User: The target is large ribosomal subunit protein bL21 from Alphaproteobacteria, and the binder is a 93-residue minibinder.

Target sequence: MFAVVRTGGKQYRVATDDRIVVEKIDGEEGSIVTLESLMQAEGETLSAGGTVTAEIVEQAKGDKIIIFKKKRRHNYRRKNGHRQQLTVLRITSIA

Starting binder: DDELINLIVEIVEGPREESIRAMERVIELFRERGYGRTAELMRRMARAAIRGESERRIRELMREVAREGLSDDMLFYAQMFAIAAMVAIARHQ

The predicted pose of the binder on its target:
């Protein structure tokens, strides 16, 4: 059984127990959230919408964006590290 | 496969002309990937939806698609296409 969910402006194909990494969703690790389900399919059963739940497995930071020094500049530019905030979800139900 | 997912969402949510173009693009992707018979069945789904035939007709065609021996992934995309086409045509009428 599969679903298409939308979160953080992106769409994901998921099945139960899949792990996906999405834009941060507020909540404690271990809590359950509901994701917007666009469509679902199981065998011959086809439906729009539906309900998808997921567990927040981890609140994480993504890859750092590092601005390297450019050789054509006379002054060094200092950079602040920036890490995209991400949430790791495990799909708990598709209904 | 981000391209197929994005096109299928466009079928559901886009204006009628964009929805039809997205259906055509999904069908062509199936053909390009070697699923020519499936692509023809999906074209019949699109035509049936545009003509306002019943969801039963689209489900009948999807049963034919299910017999084509698709990979699990491609079967999933075909199922999503059928759902999206029904929703999009109903929404635009």
């Amino acid at each position: 059984m599969f679903a298409v969910v939308r979160t953080g402006g992106k769409q994901y194909r998921v099945a139960t127990d899949d792990r996906i990494v999405v834009e941060k969703i507020d909540g404690e690790e271990g809590s359950i959230v509901t994701l917007e389900s666009l469509m679902q399919a199981e065998g011959e059963t086809l439906s729009a919408g539906g309900t998808v739940t997921a567990e927040i497995v981890e609140q994480a930071k993504g890859d750092k964006i590092i601005i390297f020094k450019k050789k054509r500049r006379h002054n060094y530019r200092r950079k602040n590290g920036h890490r995209q905030q991400l949430t790791v979800l495990r799909i708990t139900s598709i209904a | 496969d981000d391209e197929l997912i994005n096109l299928i969402v466009e079928i559901v949510e886009g204006p009628r002309e964009e929805s039809i173009r997205a259906m055509e693009r999904v069908i062509e992707l199936f053909r390009e990937r070697g699923y020519g018979r499936t692509a023809e069945l999906m074209r019949r789904m699109a035509r049936a939806a545009i003509r306002g035939e019943s969801e039963r007709r689209i489900r009948e065609l999807m049963r034919e698609v299910a017999r084509e021996g698709l990979s699990d992934d491609m079967l999933f995309y075909a199922q999503m296409f059928a759902i999206a086409a029904m929703v999009a045509i109903a929404r635009h009428q």

Where does the binder sit?

Advisor: Its helices 1, 4 and 5 face a set of target strands and an adjoining loop. The site includes the target's nonpolar F2, V4, M39 and L46, along with its charged R6, R13 and E44. All structures and binding outcomes discussed here are computed, not measured. Each candidate is built on the current lead and compared with it, beginning with the starting binder.

User: What does the substitution N6A do in helix 1?

Advisor: It is predicted to diminish binding. The binder's N6 only grazes target Q11, yet the alanine version has no reliable placement on the target. So slight a contact does not explain the loss, and N6 stays.

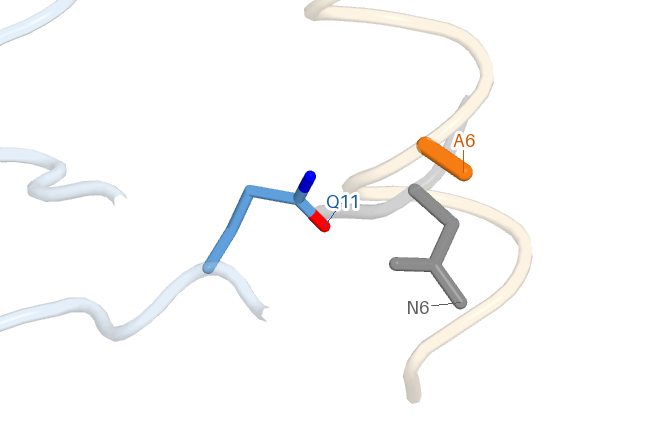
N6A beside target Q11, with the old side chain in gray, the new one in orange and the target in blue. Throughout, dashed lines are the polar contacts of just the one model drawn; only those that persist from model to model count as bonds in the text.

User: And A82P, in helix 5?

Advisor: This candidate is a poorer predicted binder. A82 makes only light contact with target L46, and with proline the binding arrangement becomes uncertain. Proline lacks the backbone NH that a helix uses for hydrogen bonding, so it probably distorts helix 5.

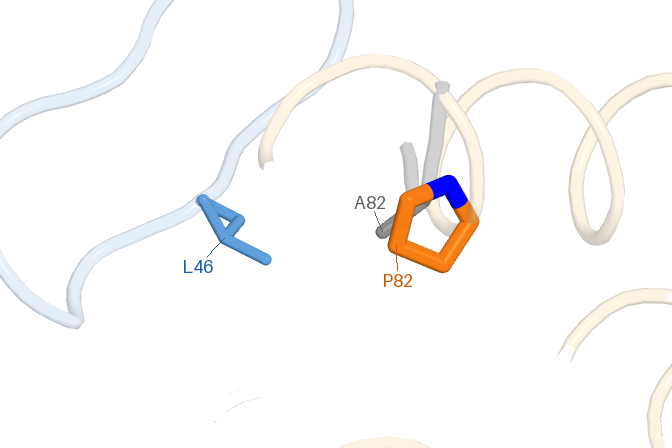
A82P laid onto the earlier design's pose, near target L46.

User: How does Q79V fare?

Advisor: It is far inferior by the score. From helix 5, Q79 lies against target A41 and L46 and hydrogen-bonds to the backbone of target G43. The valine variant cannot be placed with confidence. Its short, nonpolar side chain cannot make that bond, which is a likely cause.

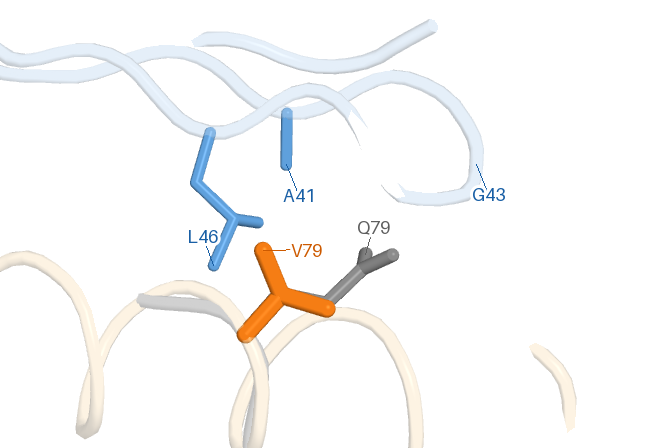
Q79V laid onto the earlier design's pose, with target A41, G43 and L46.

User: What about reversing a charge with E13R?

Advisor: That is predicted to be harmful. E13, in helix 1, forms a salt bridge with target R6, and no dependable complex emerges with arginine. The substitution presumably replaces an attraction with repulsion between two positive side chains.

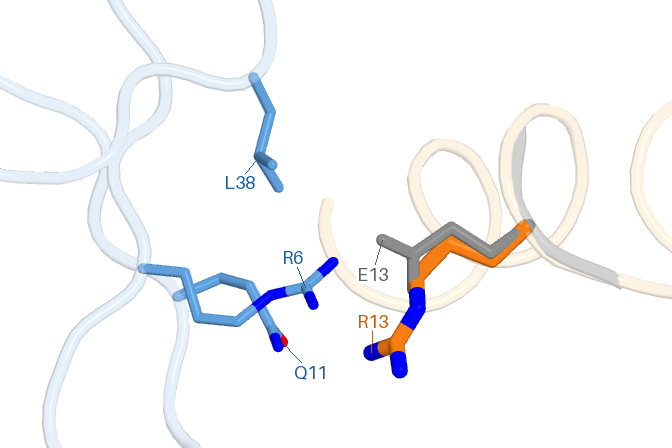
E13R laid onto the earlier design's pose, with target R6, Q11 and L38.

User: What happens with M80E?

Advisor: Predicted binding is sharply diminished. M80 in helix 5 nestles against target V4 and M39, whereas the glutamate variant finds no convincing fit. Burying a charge against those nonpolar side chains is probably too costly.

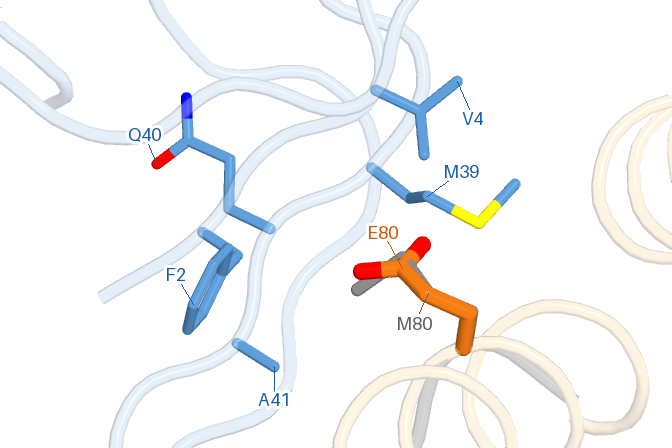
M80E laid onto the earlier design's pose, with target F2, V4, M39 and A41.

User: And N6S?

Advisor: It is predicted to be harmless, with about the same standing as the current lead. Serine brushes target Q11 just as asparagine does. Both are small and polar, which might be what separates them from alanine here, though the contacts do not establish that. The starting binder remains the current lead.

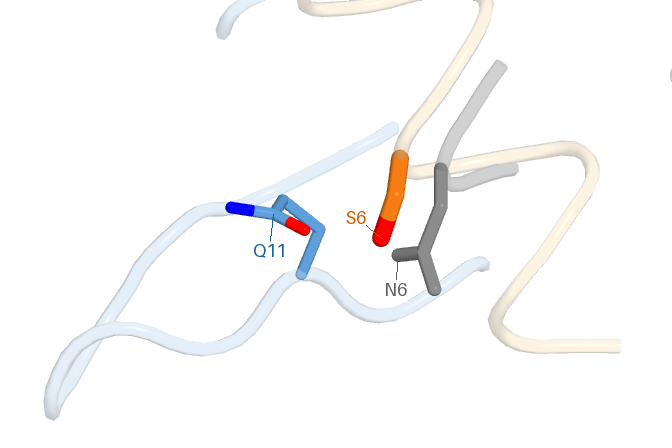
N6S next to target Q11.

User: What does V12Y do?

Advisor: It gives a much better predicted binder. In helix 1, V12 scarcely reaches target M39. Tyrosine rests against both L38 and M39 of the target and hydrogen-bonds to the L38 backbone. The longer side chain seems to span a gap, offering a ring to the nonpolar surface and a hydroxyl to the backbone. This candidate becomes the current lead.

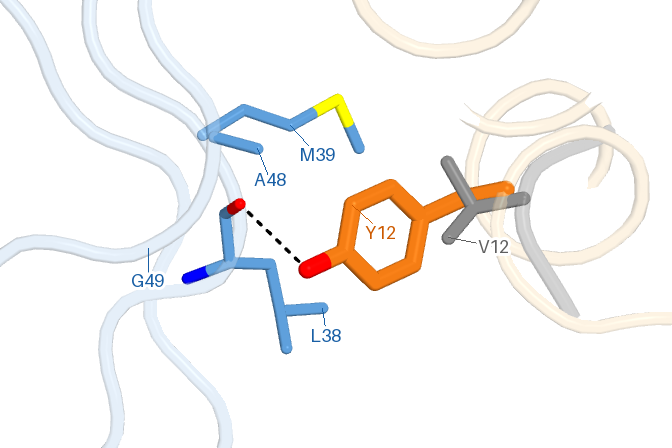
V12Y with target L38, M39, A48 and G49.

User: How about A66M, in helix 4?

Advisor: This substitution is predicted to boost binding. A66 has no consistent contact with the target, while methionine reaches G43 in the target's loop. Glycine leaves its backbone accessible, and a long, flexible side chain can plausibly settle over it. M66 is carried forward along with the binder's Y12.

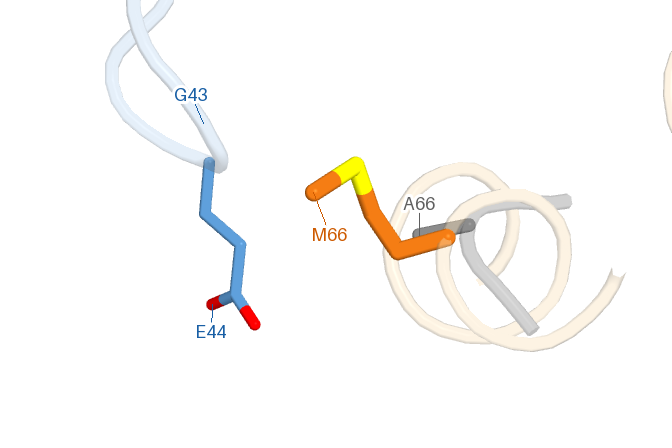
A66M beside target G43 and E44.

User: What is the effect of I83G?

Advisor: The candidate is a far poorer predicted binder. I83 projects from helix 5 into a patch formed by target M39, L46, S47 and A48. With glycine, the binder has no well-defined position. Removing the side chain likely leaves that patch unfilled and may also loosen the helix.

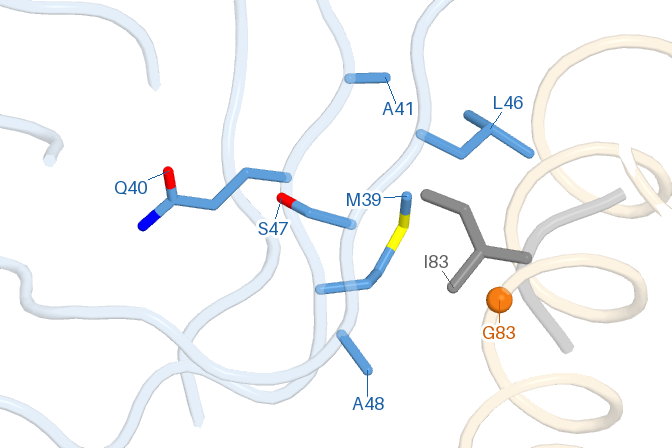
I83G with target M39, L46, S47 and A48.

User: And Y12W in the binder?

Advisor: It is predicted to be very harmful. Tyrosine supplies the hydrogen bond to the target's L38 backbone and the contacts with L38 and M39, but tryptophan yields no trustworthy complex. It is bulkier and has no hydroxyl. Taken with the valine result, this suggests that the position rewards tyrosine's particular shape and bonding more than size alone.

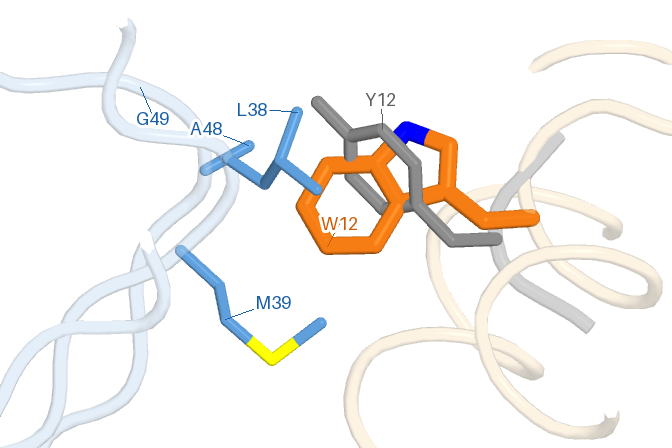
Binder Y12W with target L38, M39, A48 and G49.

User: Where does R59V stand?

Advisor: By the score, it is greatly inferior. R59 in helix 4 skims target E44 and L46, and valine keeps no regular contact. Elsewhere, the binder's M80 loses its contact with target A41. Arginine's reach and its positive charge near E44 may help seat the binder, although its light contacts hardly account for so large a drop.

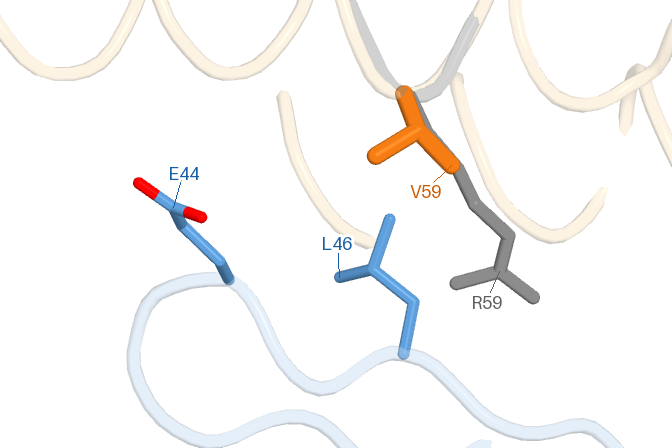
R59V near target E44 and L46.

User: What about A84Y?

Advisor: It is predicted to diminish binding greatly. A84, in helix 5, just reaches target M39, and the tyrosine variant cannot be reliably positioned. There is probably too little room for an aromatic ring where the methyl group sits.

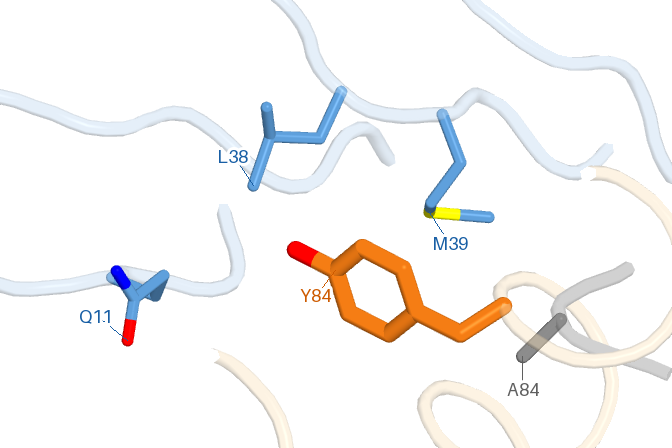
A84Y with target Q11, L38 and M39.

User: And A84G at the same position?

Advisor: That also makes a much poorer predicted binder. The faint contact with target M39 disappears, which seems too little to explain the result alone. Glycine also favors helices less than alanine does, so alanine may suit this spot by being both compact and helix-forming.

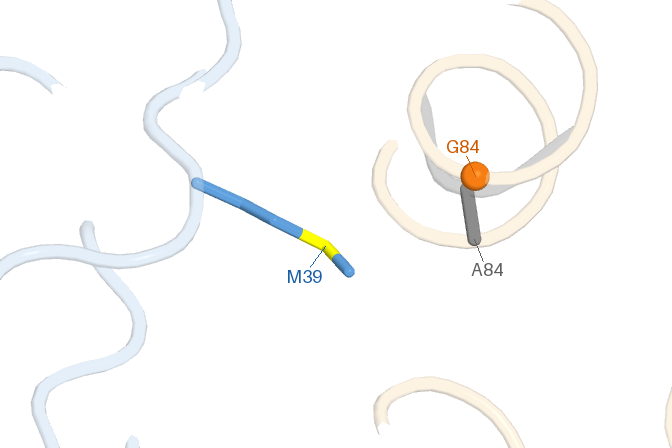
A84G beside target M39.

User: How does Q79I compare with the current lead?

Advisor: It is far inferior by the score. Glutamine's contacts with target A41 and L46 and its bond to the G43 backbone give way to an uncertain arrangement. Isoleucine is larger than valine but is likewise nonpolar and branched near the backbone. Both results point to a need for glutamine's slender shape and polar tip.

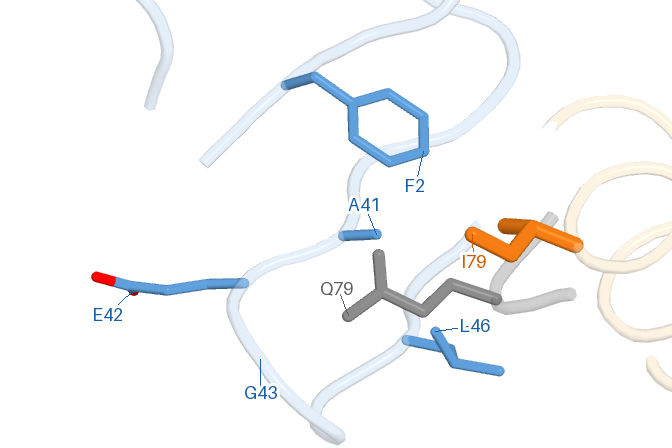
Q79I with target A41, G43 and L46.

User: What does R59E do?

Advisor: The prediction is that it is very harmful. Arginine lightly contacts target E44 and L46, while glutamate leaves the binder without a credible placement. Repulsion from E44 could contribute, but neutral valine also fares badly, so losing arginine itself is probably part of the cost.

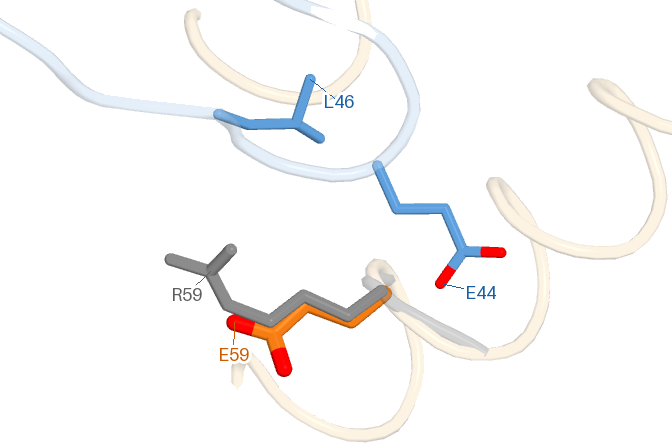
R59E laid onto the earlier design's pose, near target E44 and L46.

User: And I83S?

Advisor: Binding is predicted to be greatly diminished. Isoleucine covers target M39, L46, S47 and A48, and no clear binding mode emerges with serine. Since serine and glycine both do badly, the likeliest shared cause is the loss of nonpolar bulk.

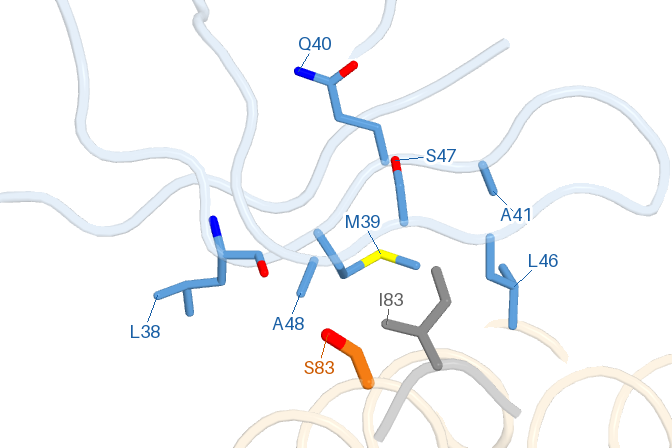
I83S with target M39, L46, S47 and A48.

User: What happens with I5L, in helix 1?

Advisor: It is predicted to be helpful. I5 has only glancing contacts with target Q11 and R13, whereas leucine fits against the target's V4, Q11 and Y12. The two side chains are the same size, so moving the branch farther from the backbone apparently gives a closer match to these strands. L5 joins the current lead.

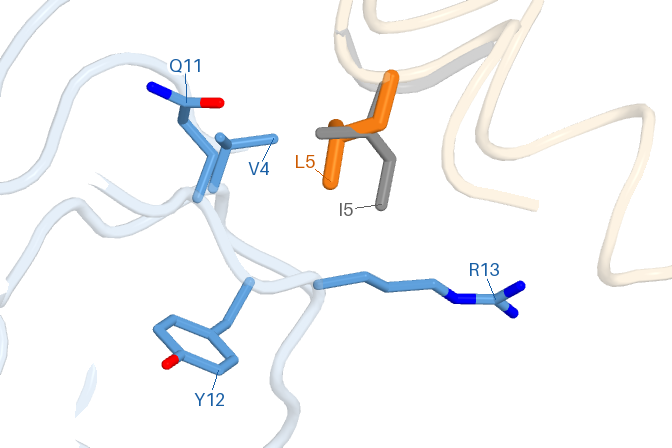
I5L with target V4, Q11, Y12 and R13.

User: How does V9A fare?

Advisor: This candidate is a far poorer predicted binder. In the current lead, V9 sits against target Q11 and L38, one helical turn from the binder's L5. With alanine, the complex is no longer confidently modelled. A single methyl group probably leaves a hollow in helix 1's contact surface.

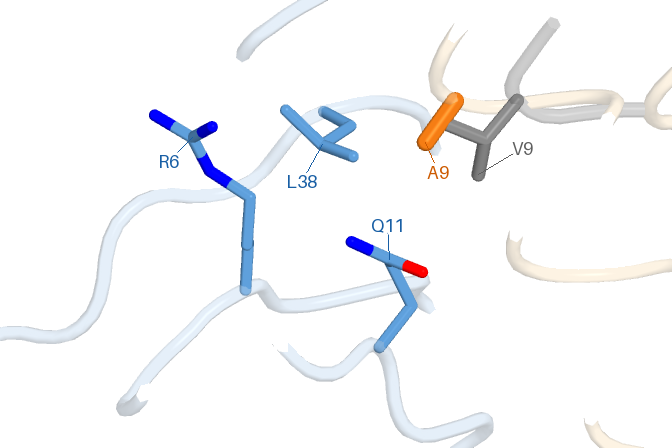
V9A with target R6, Q11 and L38.

User: What about A84G, now that L5 is present?

Advisor: It is again inferior by the score, though less severely than before. Glycine once more gives up alanine's marginal contact with target M39, and a more flexible helix remains a plausible reason. A84 is retained.

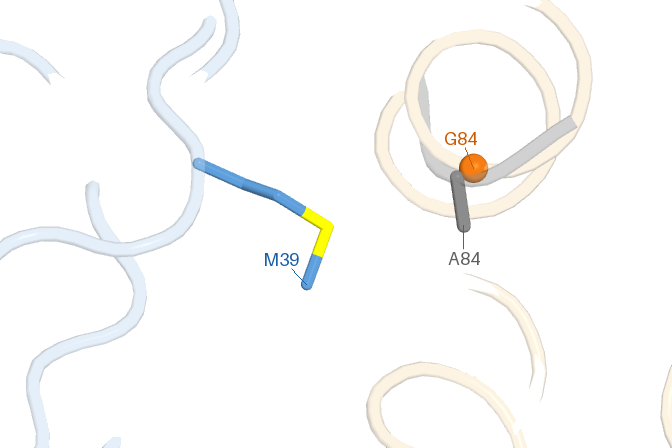
A84G in the binder carrying L5, beside target M39.

User: Which design comes out best overall?

Advisor: The one combining I5L, V12Y and A66M. It is a far better predicted binder than the start, and its interface is modelled with confidence.

Final binder: DDELLNLIVEIYEGPREESIRAMERVIELFRERGYGRTAELMRRMARAAIRGESERRIRELMREVMREGLSDDMLFYAQMFAIAAMVAIARHQ

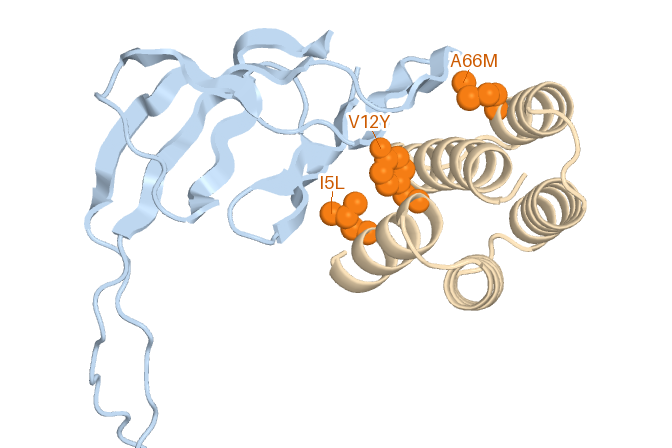
The whole final complex, with the target in pale blue, the binder in pale orange and the side chains changed by I5L, V12Y and A66M as orange spheres.

User: What does this target want from a binder?

Advisor: The predictions favor a nonpolar center supplied by helix 5. The binder's M80 covers target V4, M39 and A41, and its I83 fills the patch around target M39, L46 and A48. Binder F76 lies against target F2, V4 and R13, though no substitution tests it. Along helix 1, leucine is preferred at position 5 and valine at position 9.

They also favor side chains that hydrogen-bond to the target's backbone: tyrosine at binder position 12 for L38, and glutamine at 79 for G43. Methionine at 66 adds contact with that same glycine. Arginine is preferred at 59, and in the final model it bonds to the backbone of target L46. Charges are complementary, with binder E13 paired to target R6. Binder D73 and R63 pair with target R13 and E44 respectively, but their contributions are untested.

The predictions argue against glutamate at binder position 80, very small side chains at 9 or 83, and charge reversal at 13 or 59. They also disfavor valine at 59, valine or isoleucine at 79, tryptophan at 12 and proline at 82. Even lightly contacting positions have preferences: asparagine or serine over alanine at 6, and alanine over both glycine and tyrosine at 84.